# A helical minibinder against a nitrogenase-associated protein

The starting design was a 77-residue minibinder that sat with its second and third helices against a nitrogenase-associated protein from Pseudomonadota, covering a helix rich in alanine and leucine and parts of the neighboring loops.

Target sequence: MSSVIFYEKPGCTGNARQKALLREAGHEVEARNLLVHPWTAGALRSFFGGRPVAEWFNTSAPRIKSGEVSPQTLDEAAALALMLAEPLLIRRPLIECDGRRECGFDAAIERWLAVAQPAGDREGCPRNGAHAAHEPHACPSPASPAAGAA

Starting binder sequence: MSFREKVMRLIRMASRIIRRVEDPEYRSLVEGIRRVLMRMYYRGDEPVELVRRLYMSLVQAYYQMLRDAREKARRAR

Co-folded model of the target and the binder:
């Protein structure tokens, strides 16, 4: 059992599922609001490691979908400047455990934190109908501040 | 003043800060801000809220630049 700091967008159903998986694996999860956290460029940078800059971004963000932000064209300084100005652009979640900092929730993160392989959770999971049947938000969160405007 | 003119003024502000700020993290950040603003200027995008937030970051860097200047003056005594 270890303590995991989990930087999320409150109300995100994907992040809620990831927290549940971490708790099922035996971790104590401390959730923090990524969108209002007082990031510095250095602190934020420490989560991305050696990943290419384009992989640091939440590709579902409206400014990326619209083409206003093109991650492939950005150097590190430009990317961090944008993310500090608009945290919705940051790839979620950001995770810290045992002094190690990572971004995303992929197979490598699951191996690191001993989360059960999610083959059934990804393809046949209870979430399959979430976006097709009813509200995508599983938990009763207050309305996101201006996030819908993005 | 048009939005485009406002963006160009911020680009000039960023350039002045880059030349004077001594803290390398702030200099790198302002260089990033300047590149983002230049892209907005040439594309003609008008992301008002994003530009406002970038301006707030420039103000913080500007105050760091002023602190650097005061510390330099103290060391010259």
């Amino acid at each position: 059992m270890s303590s995991v700091i989990f930087y999320e967008k409150p109300g995100c159903t994907g992040n809620a599922r990831q927290k549940a998986l971490l708790r099922e694996a035996g971790h104590e999860v401390e959730a923090r609001n990524l969108l209002v956290h007082p990031w510095t460029a250095g602190a934020l940078r420490s989560f991305f490691g050696g990943r290419p800059v384009a992989e640091w971004f939440n590709t579902s963000a409206p400014r990326i979908k619209s083409g206003e932000v093109s991650p492939q064209t950005l150097d590190e300084a430009a990317a961090l400047a944008l993310m500090l100005a608009e945290p919705l652009l940051i790839r979620r979640p950001l995770i810290e455990c045992d002094g190690r900092r990572e971004c995303g929730f992929d197979a490598a993160i699951e191996r690191w934190l001993a989360v059960a392989q999610p083959a059934g959770d990804r393809e046949g999971c209870p979430r399959n109908g979430a976006h097709a049947a009813h509200e995508p938000h599983a938990c009763p969160s207050p309305a996101s501040p201006a996030a819908g405007a993005a | 003043m048009s939005f485009r003119e406002k963006v160009m003024r911020l680009i000039r502000m960023a350039s002045r800060i880059i030349r004077r700020v001594e803290d390398p993290e702030y200099r790198s950040l302002v260089e990033g801000i300047r590149r983002v603003l230049m892209r907005m200027y040439y594309r003609g995008d008008e992301p008002v809220e994003l530009v406002r937030r970038l301006y707030m970051s420039l103000v913080q860097a500007y105050y760091q630049m002023l602190r650097d200047a005061r510390e330099k003056a103290r060391r010259a005594r």

On binder helix 2, Leu29 rested against target Ala81 and Leu84, and Val36 against target Ala78 and Leu82. From the same helix, Glu25 hydrogen-bonded to the backbone of target Gly42, and Arg35 formed a salt bridge with target Asp75. On binder helix 3, Leu50 lay against target Arg63 and Leu82, while Arg53 and Leu54 met target Ala85, the arginine also hydrogen-bonding to its backbone.

All structures and binding effects described here were computed rather than measured. Each variant made one replacement in the working design, meaning the best binder up to that point.

## Along helix 2

Met40→Ile changed a helix 2 residue that had no steady contact with the target. The variant was a better predicted binder and became the working design. Ile40 made no lasting contact either, although binder Arg39 now lay against target Leu74. The effect may have been indirect, through the seating of the helix.

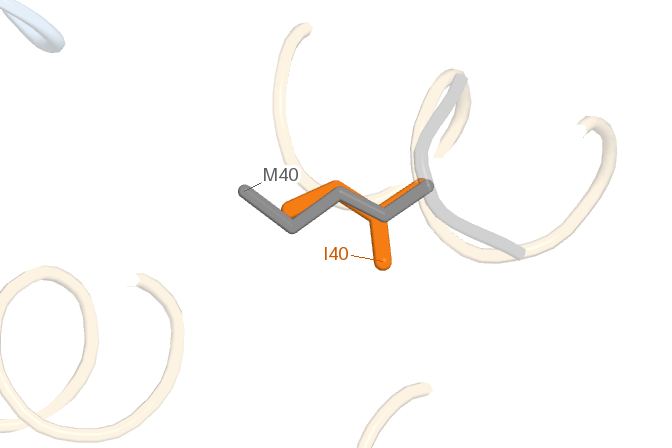
Met40→Ile, with the old side chain in gray and the new in orange; target residues are blue in the close-ups, but none was near enough to be drawn here. Each close-up shows one of several predicted models, with close polar atoms joined by dashes; a bond that most other predictions lack is treated as absent in the text.

Ser28→Ala removed a hydroxyl from helix 2, where the serine grazed target Ala77. Predicted affinity fell. Alanine kept that faint contact, and binder Arg53 gained a hydrogen bond to the backbone of target Ala85, so the contacts did not explain the loss.

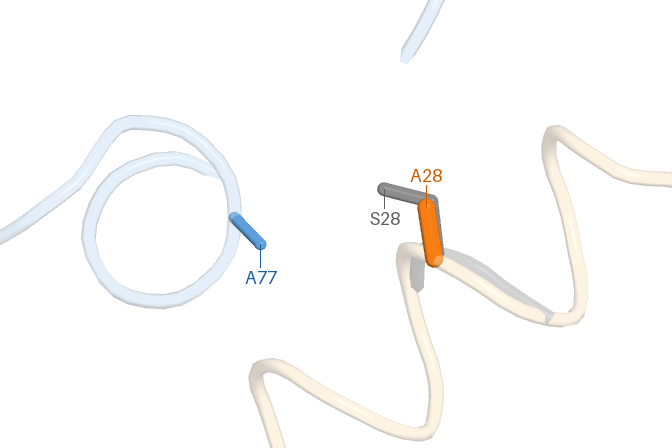
Ser28→Ala beside target Ala77.

## Helix 3 and the loop before it

Leu50→Glu put an acid in place of the helix 3 leucine lying against target Arg63 and Leu82. This variant was predicted to bind far more weakly, and it could not be placed reliably on the target. The leucine probably covered a nonpolar patch, where a carboxylate would be costly to bury even with an arginine nearby.

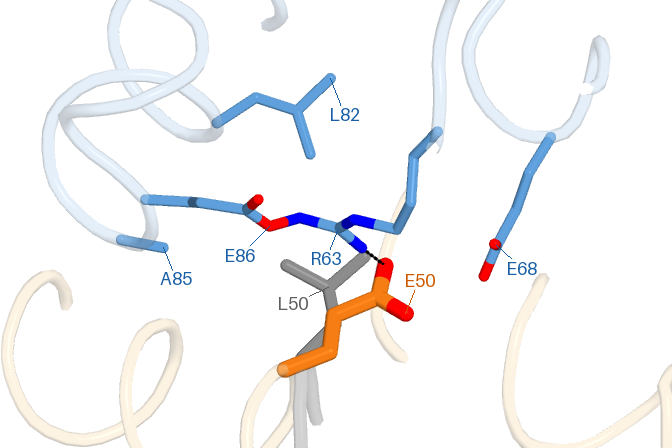
Leu50→Glu with target Arg63, Glu68, Leu82, Ala85 and Glu86.

In the binder loop leading into helix 3, Pro47→Lys replaced a residue in light contact with target Arg63 and Glu68. Predicted affinity dropped steeply, and no trustworthy bound arrangement emerged. Proline restricts the backbone, so its removal may have loosened the loop, and a positive charge near target Arg63 may have added to the cost.

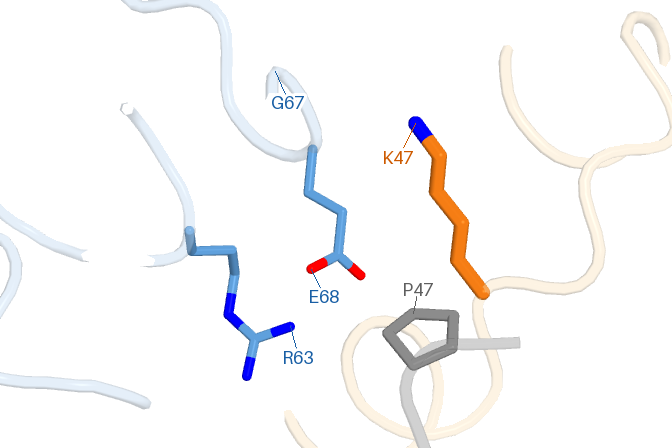
Pro47→Lys with target Arg63, Gly67 and Glu68.

Arg53→Ile altered a helix 3 residue that, in the working design, leaned on target Ala85 and formed a salt bridge with target Glu86. The result was a much poorer predicted binder whose position on the target was uncertain. Isoleucine is shorter, uncharged and branched next to the backbone, and it probably could not reproduce the arginine's reach along this surface.

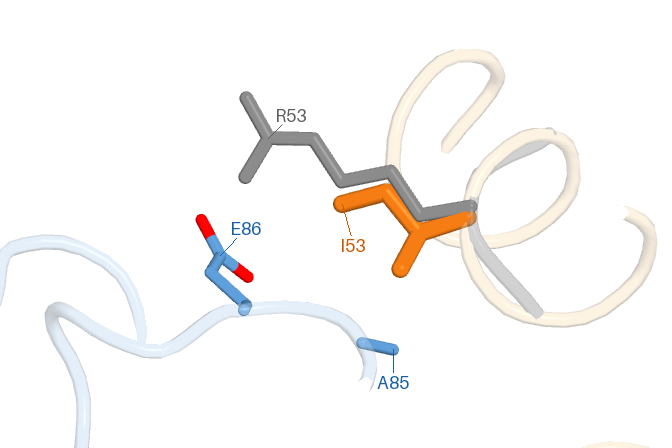
Arg53→Ile, with the variant laid onto the earlier design's pose beside target Ala85 and Glu86.

## The end of helix 2 and the target's loops

Arg39→Glu reversed the charge of a helix 2 residue that touched target Leu74 and hydrogen-bonded to both the backbone and side chain of target Thr73. The variant was predicted to bind more weakly. Glu39 held no steady contact, perhaps because an acid was unwelcome on the loop carrying target Asp75. Elsewhere, binder Arg53 lay against target Glu86 and near the like charge of target Arg63, while binder Asp45 was no longer close to target Glu68.

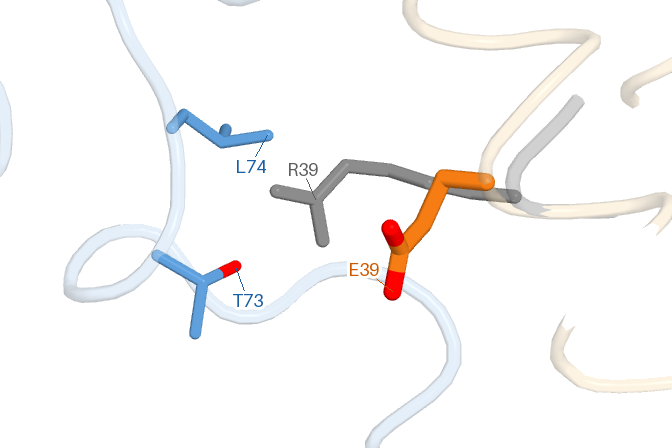
Arg39→Glu with target Thr73 and Leu74.

One turn further along, Arg43→Asn shortened a side chain that only brushed target Gly67 and Glu68. Predicted affinity fell sharply. Asn43 had no steady contact with the target, though binder Arg53 gained a hydrogen bond to the backbone of target Ala85. Such light contacts hardly accounted for so large a loss, but the arginine's charge may have mattered near the acidic target Glu68.

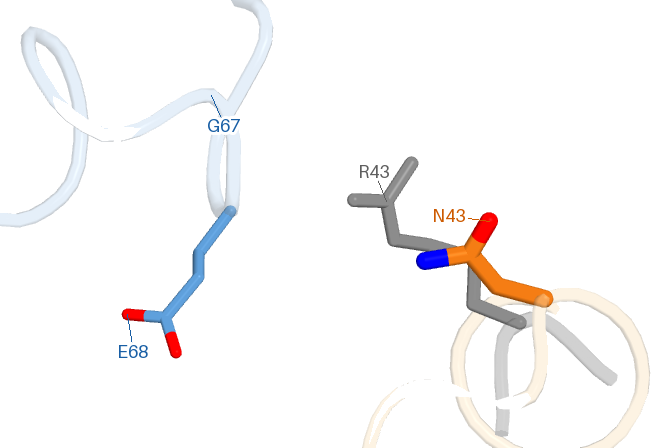
Arg43→Asn with target Gly67 and Glu68.

Arg39→Met exchanged the arginine at target Thr73 and Leu74 for a flexible, uncharged side chain. Predicted affinity rose, and Met39 joined Ile40 in the working design. Methionine gave up the hydrogen bonds but stayed against target Leu74. Binder Arg43 gained a hydrogen bond to the backbone of target Glu68, and binder Arg53 gained one to the backbone of target Ala85 along with contact to target Glu86. The old hydrogen bonds may not have repaid the cost of drawing a charge partly out of water.

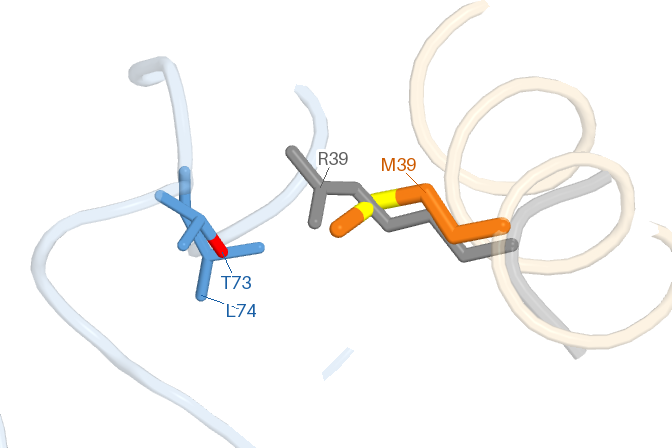
Arg39→Met with target Thr73 and Leu74.

## Around the target's alanine-rich helix

Leu50→Lys brought a positive charge to the helix 3 position that contacted target Arg63 and Leu82. The variant was a far poorer predicted binder, with no dependable placement on the target. Since both charges had fared badly here, the likeliest common cause was the loss of leucine's hydrophobic packing.

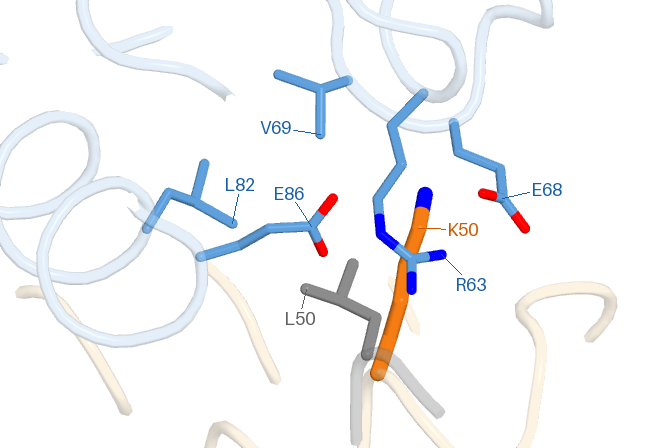
Leu50→Lys, with the variant laid onto the earlier design's pose among target Arg63, Glu68, Val69, Leu82 and Glu86.

Arg35→Asn replaced the helix 2 arginine that lay against target Asp75 and formed a salt bridge with it. Predicted affinity was essentially unchanged, and the working design kept Arg35. The asparagine only skimmed target Asp75 and Ala78, and binder Leu54 lost its contact with target Ala85. The salt bridge apparently contributed little, as is common when water competes for both charges.

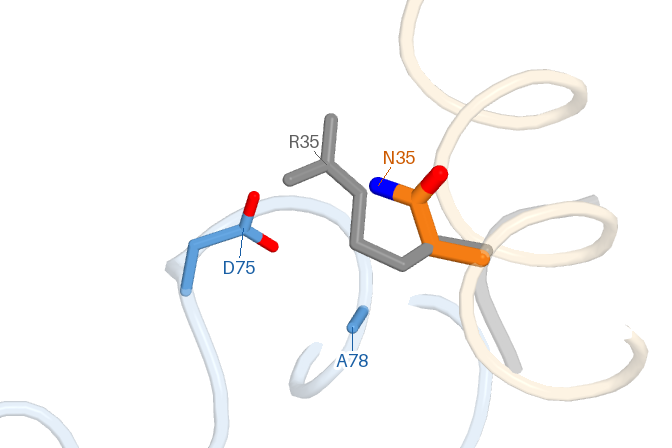
Arg35→Asn with target Asp75 and Ala78.

Gly32→Val added a branched side chain to helix 2, where the glycine lightly touched target Ala77, Ala78 and Ala81. The variant was predicted to bind much more weakly, and its bound position was unresolved. Glycine probably let the binder and target helices approach too closely to leave room for valine.

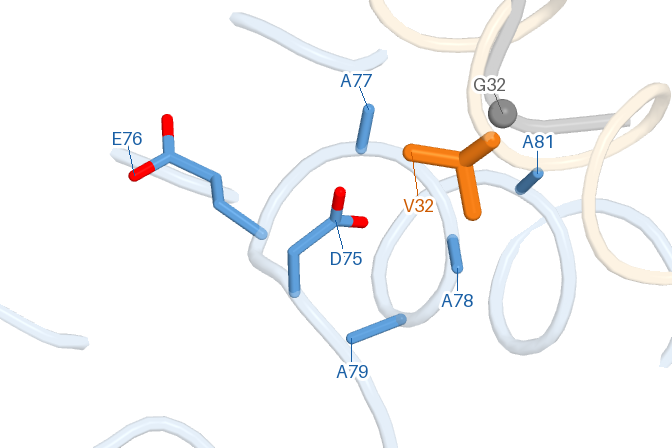
Gly32→Val, with the variant laid onto the earlier design's pose near target residues including Ala77, Ala78 and Ala81.

Met39→Gln put an amide of similar length in place of the methionine resting on target Leu74. Predicted binding stayed about level, and Met39 was retained. Glutamine traded that packing for a hydrogen bond to the backbone of target Thr73. Together with the arginine and glutamate results, this suggested that the site preferred a neutral side chain and could use either kind of contact.

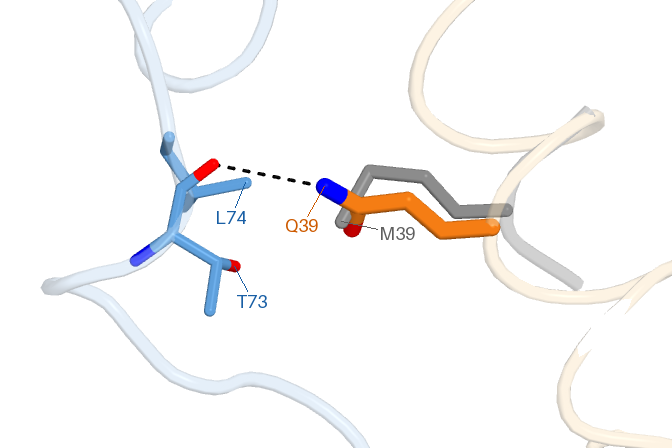
Met39→Gln with target Thr73 and Leu74.

On helix 3, Ser57→Leu enlarged a residue that just reached target Leu84 and Ala85. The variant was predicted to bind more tightly, and Leu57 was carried forward. Leucine packed against both target residues, although binder Arg53 lost its contact with target Glu86. The gain probably came from covering nonpolar surface that the small, polar serine had left open.

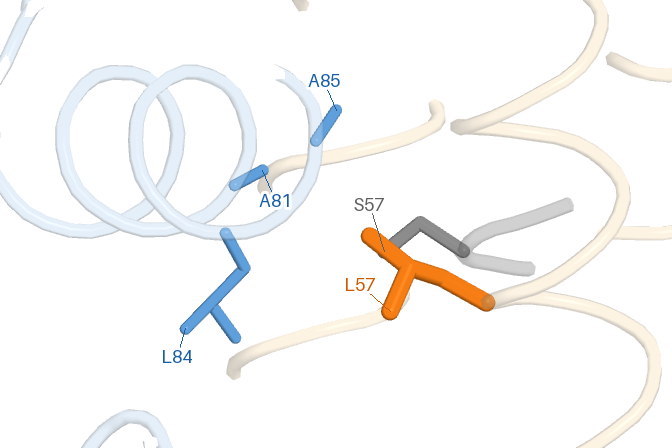
Ser57→Leu with target Ala81, Leu84 and Ala85.

Gly32→Ile placed a large hydrophobic group at the glycine bordering target Ala77, Ala78 and Ala81. Predicted affinity fell a long way, and no reliable complex was obtained. As with valine, crowding was the likely reason, since even a nonpolar surface cannot reward a side chain that does not fit.

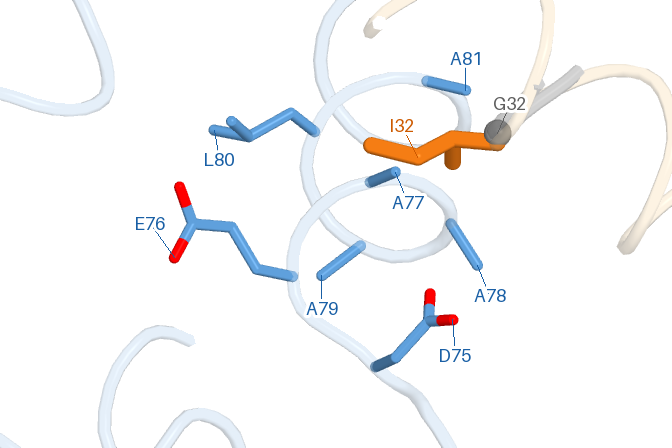
Gly32→Ile, with the variant laid onto the earlier design's pose near target residues including Ala77, Ala78 and Ala81.

Arg53→Val shortened the helix 3 arginine, which by then packed only against target Ala85. This was a much poorer predicted binder, and its placement was uncertain. Valine and isoleucine both lack arginine's length and charge, and both are less favorable in a helix. Any of these could have mattered, though a fixed salt bridge to target Glu86 was unlikely to be the whole explanation, because this working design had none.

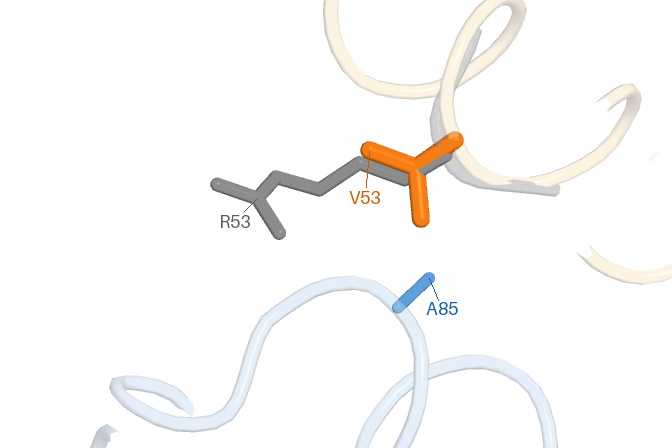
Arg53→Val, with the variant laid onto the earlier design's pose beside target Ala85.

## The charged rim

Asp45→His removed an acid in the binder loop that sat close to the like charge of target Glu68. Predicted affinity hardly moved, so Asp45 stayed. Histidine settled against the glutamate, but neither that contact nor the relief of repulsion seemed to count for much.

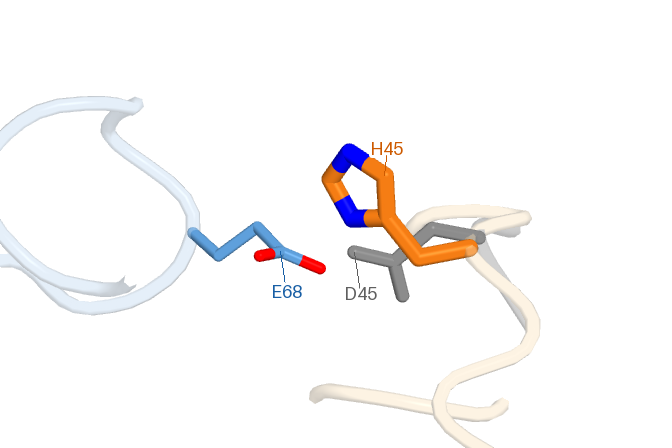
Asp45→His beside target Glu68.

Arg35→Asp reversed the charge of the helix 2 residue that was salt-bridged to target Asp75 and packed against both it and target Ala78. The variant was predicted to bind far more weakly. The binder adopted a different pose, in which Asp35 had no steady target contact. Because the similarly sized asparagine had been tolerated, repulsion from target Asp75 was a likelier cause than the missing salt bridge.

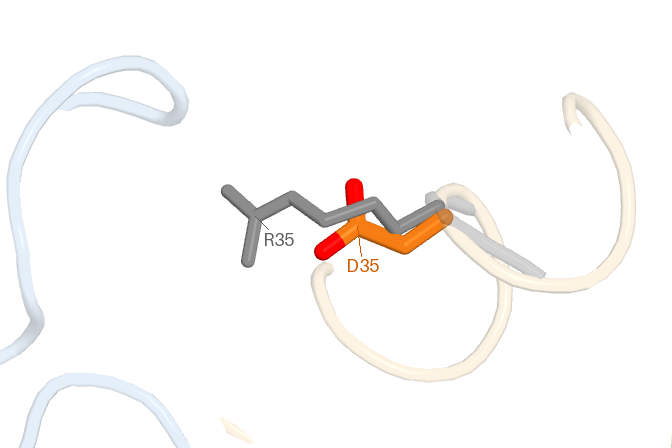
Arg35→Asp, with the old binder laid onto the new pose and no target residue close enough to be drawn.

Asp45→Lys reversed the charge of the binder loop residue near target Glu68. The variant was about as good a predicted binder as the working design and was not adopted. Lysine made only glancing contact with the glutamate. Aspartate, histidine and lysine all fared alike, perhaps because water screened this position.

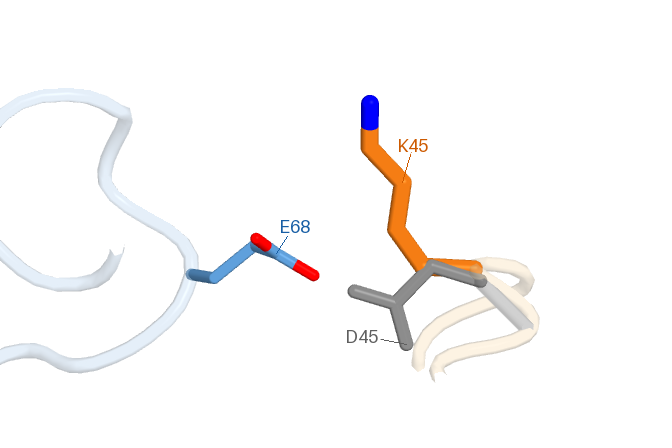
Asp45→Lys beside target Glu68.

Pro47→Arg put a long, basic side chain in place of the loop proline that grazed target Arg63 and Glu68. Predicted affinity fell, and the proline was kept. Arg47 formed a salt bridge with target Glu86 but also lay against the like-charged target Arg63. Binder Leu50 exchanged its contact with target Arg63 for one with target Glu86, and binder Asp45 was no longer near target Glu68. As with lysine, which cost more, a looser loop and charge repulsion were plausible causes.

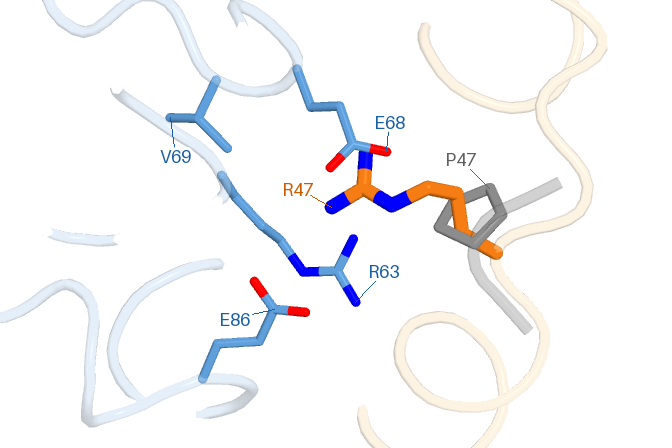
Pro47→Arg with target Arg63, Glu68, Val69 and Glu86.

## The interface as a whole

The best design carried Met40→Ile, Arg39→Met and Ser57→Leu. It was a far better predicted binder than the start, and its interface was modelled with confidence.

Final binder sequence: MSFREKVMRLIRMASRIIRRVEDPEYRSLVEGIRRVLMMIYYRGDEPVELVRRLYMLLVQAYYQMLRDAREKARRAR

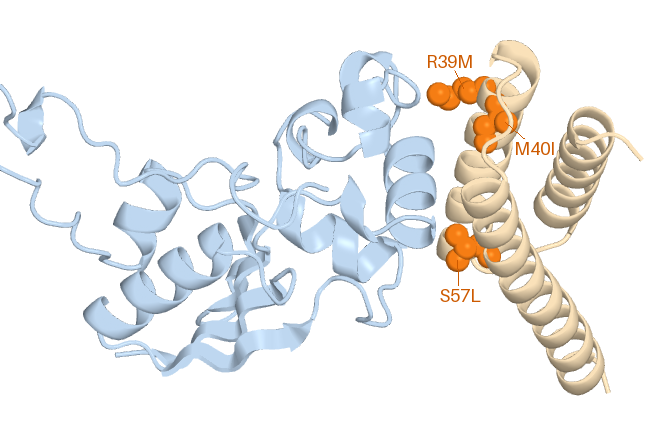
The final complex, with the target in pale blue, the binder in pale orange and the side chains that differ from the start as orange spheres.

The predictions favored a hydrophobic face laid along target Ala78, Ala81, Leu82, Leu84 and Ala85. Binder Leu29, Val36, Leu50, Leu54 and Leu57 supplied it, though only positions 50 and 57 were varied. Leucine was preferred to either charge at 50 and to serine at 57. Bulk appeared to help only where there was room, and glycine was strongly favored over valine or isoleucine at binder position 32.

Around that face, the predictions favored a binder with neutral methionine or glutamine at 39, isoleucine over methionine at 40, serine over alanine at 28, and arginine at both 43 and 53. In the final model, binder Arg43 hydrogen-bonded to the backbone of target Gly67 and lay against target Glu68. Binder position 35 accepted arginine or asparagine, and position 45 was indifferent to the charges tried. The binder changes to avoid, by these predictions, were an acid at 35 or 39, a charge at 50, branched bulk at 32, a basic residue in place of Pro47, asparagine at 43, and valine or isoleucine at 53.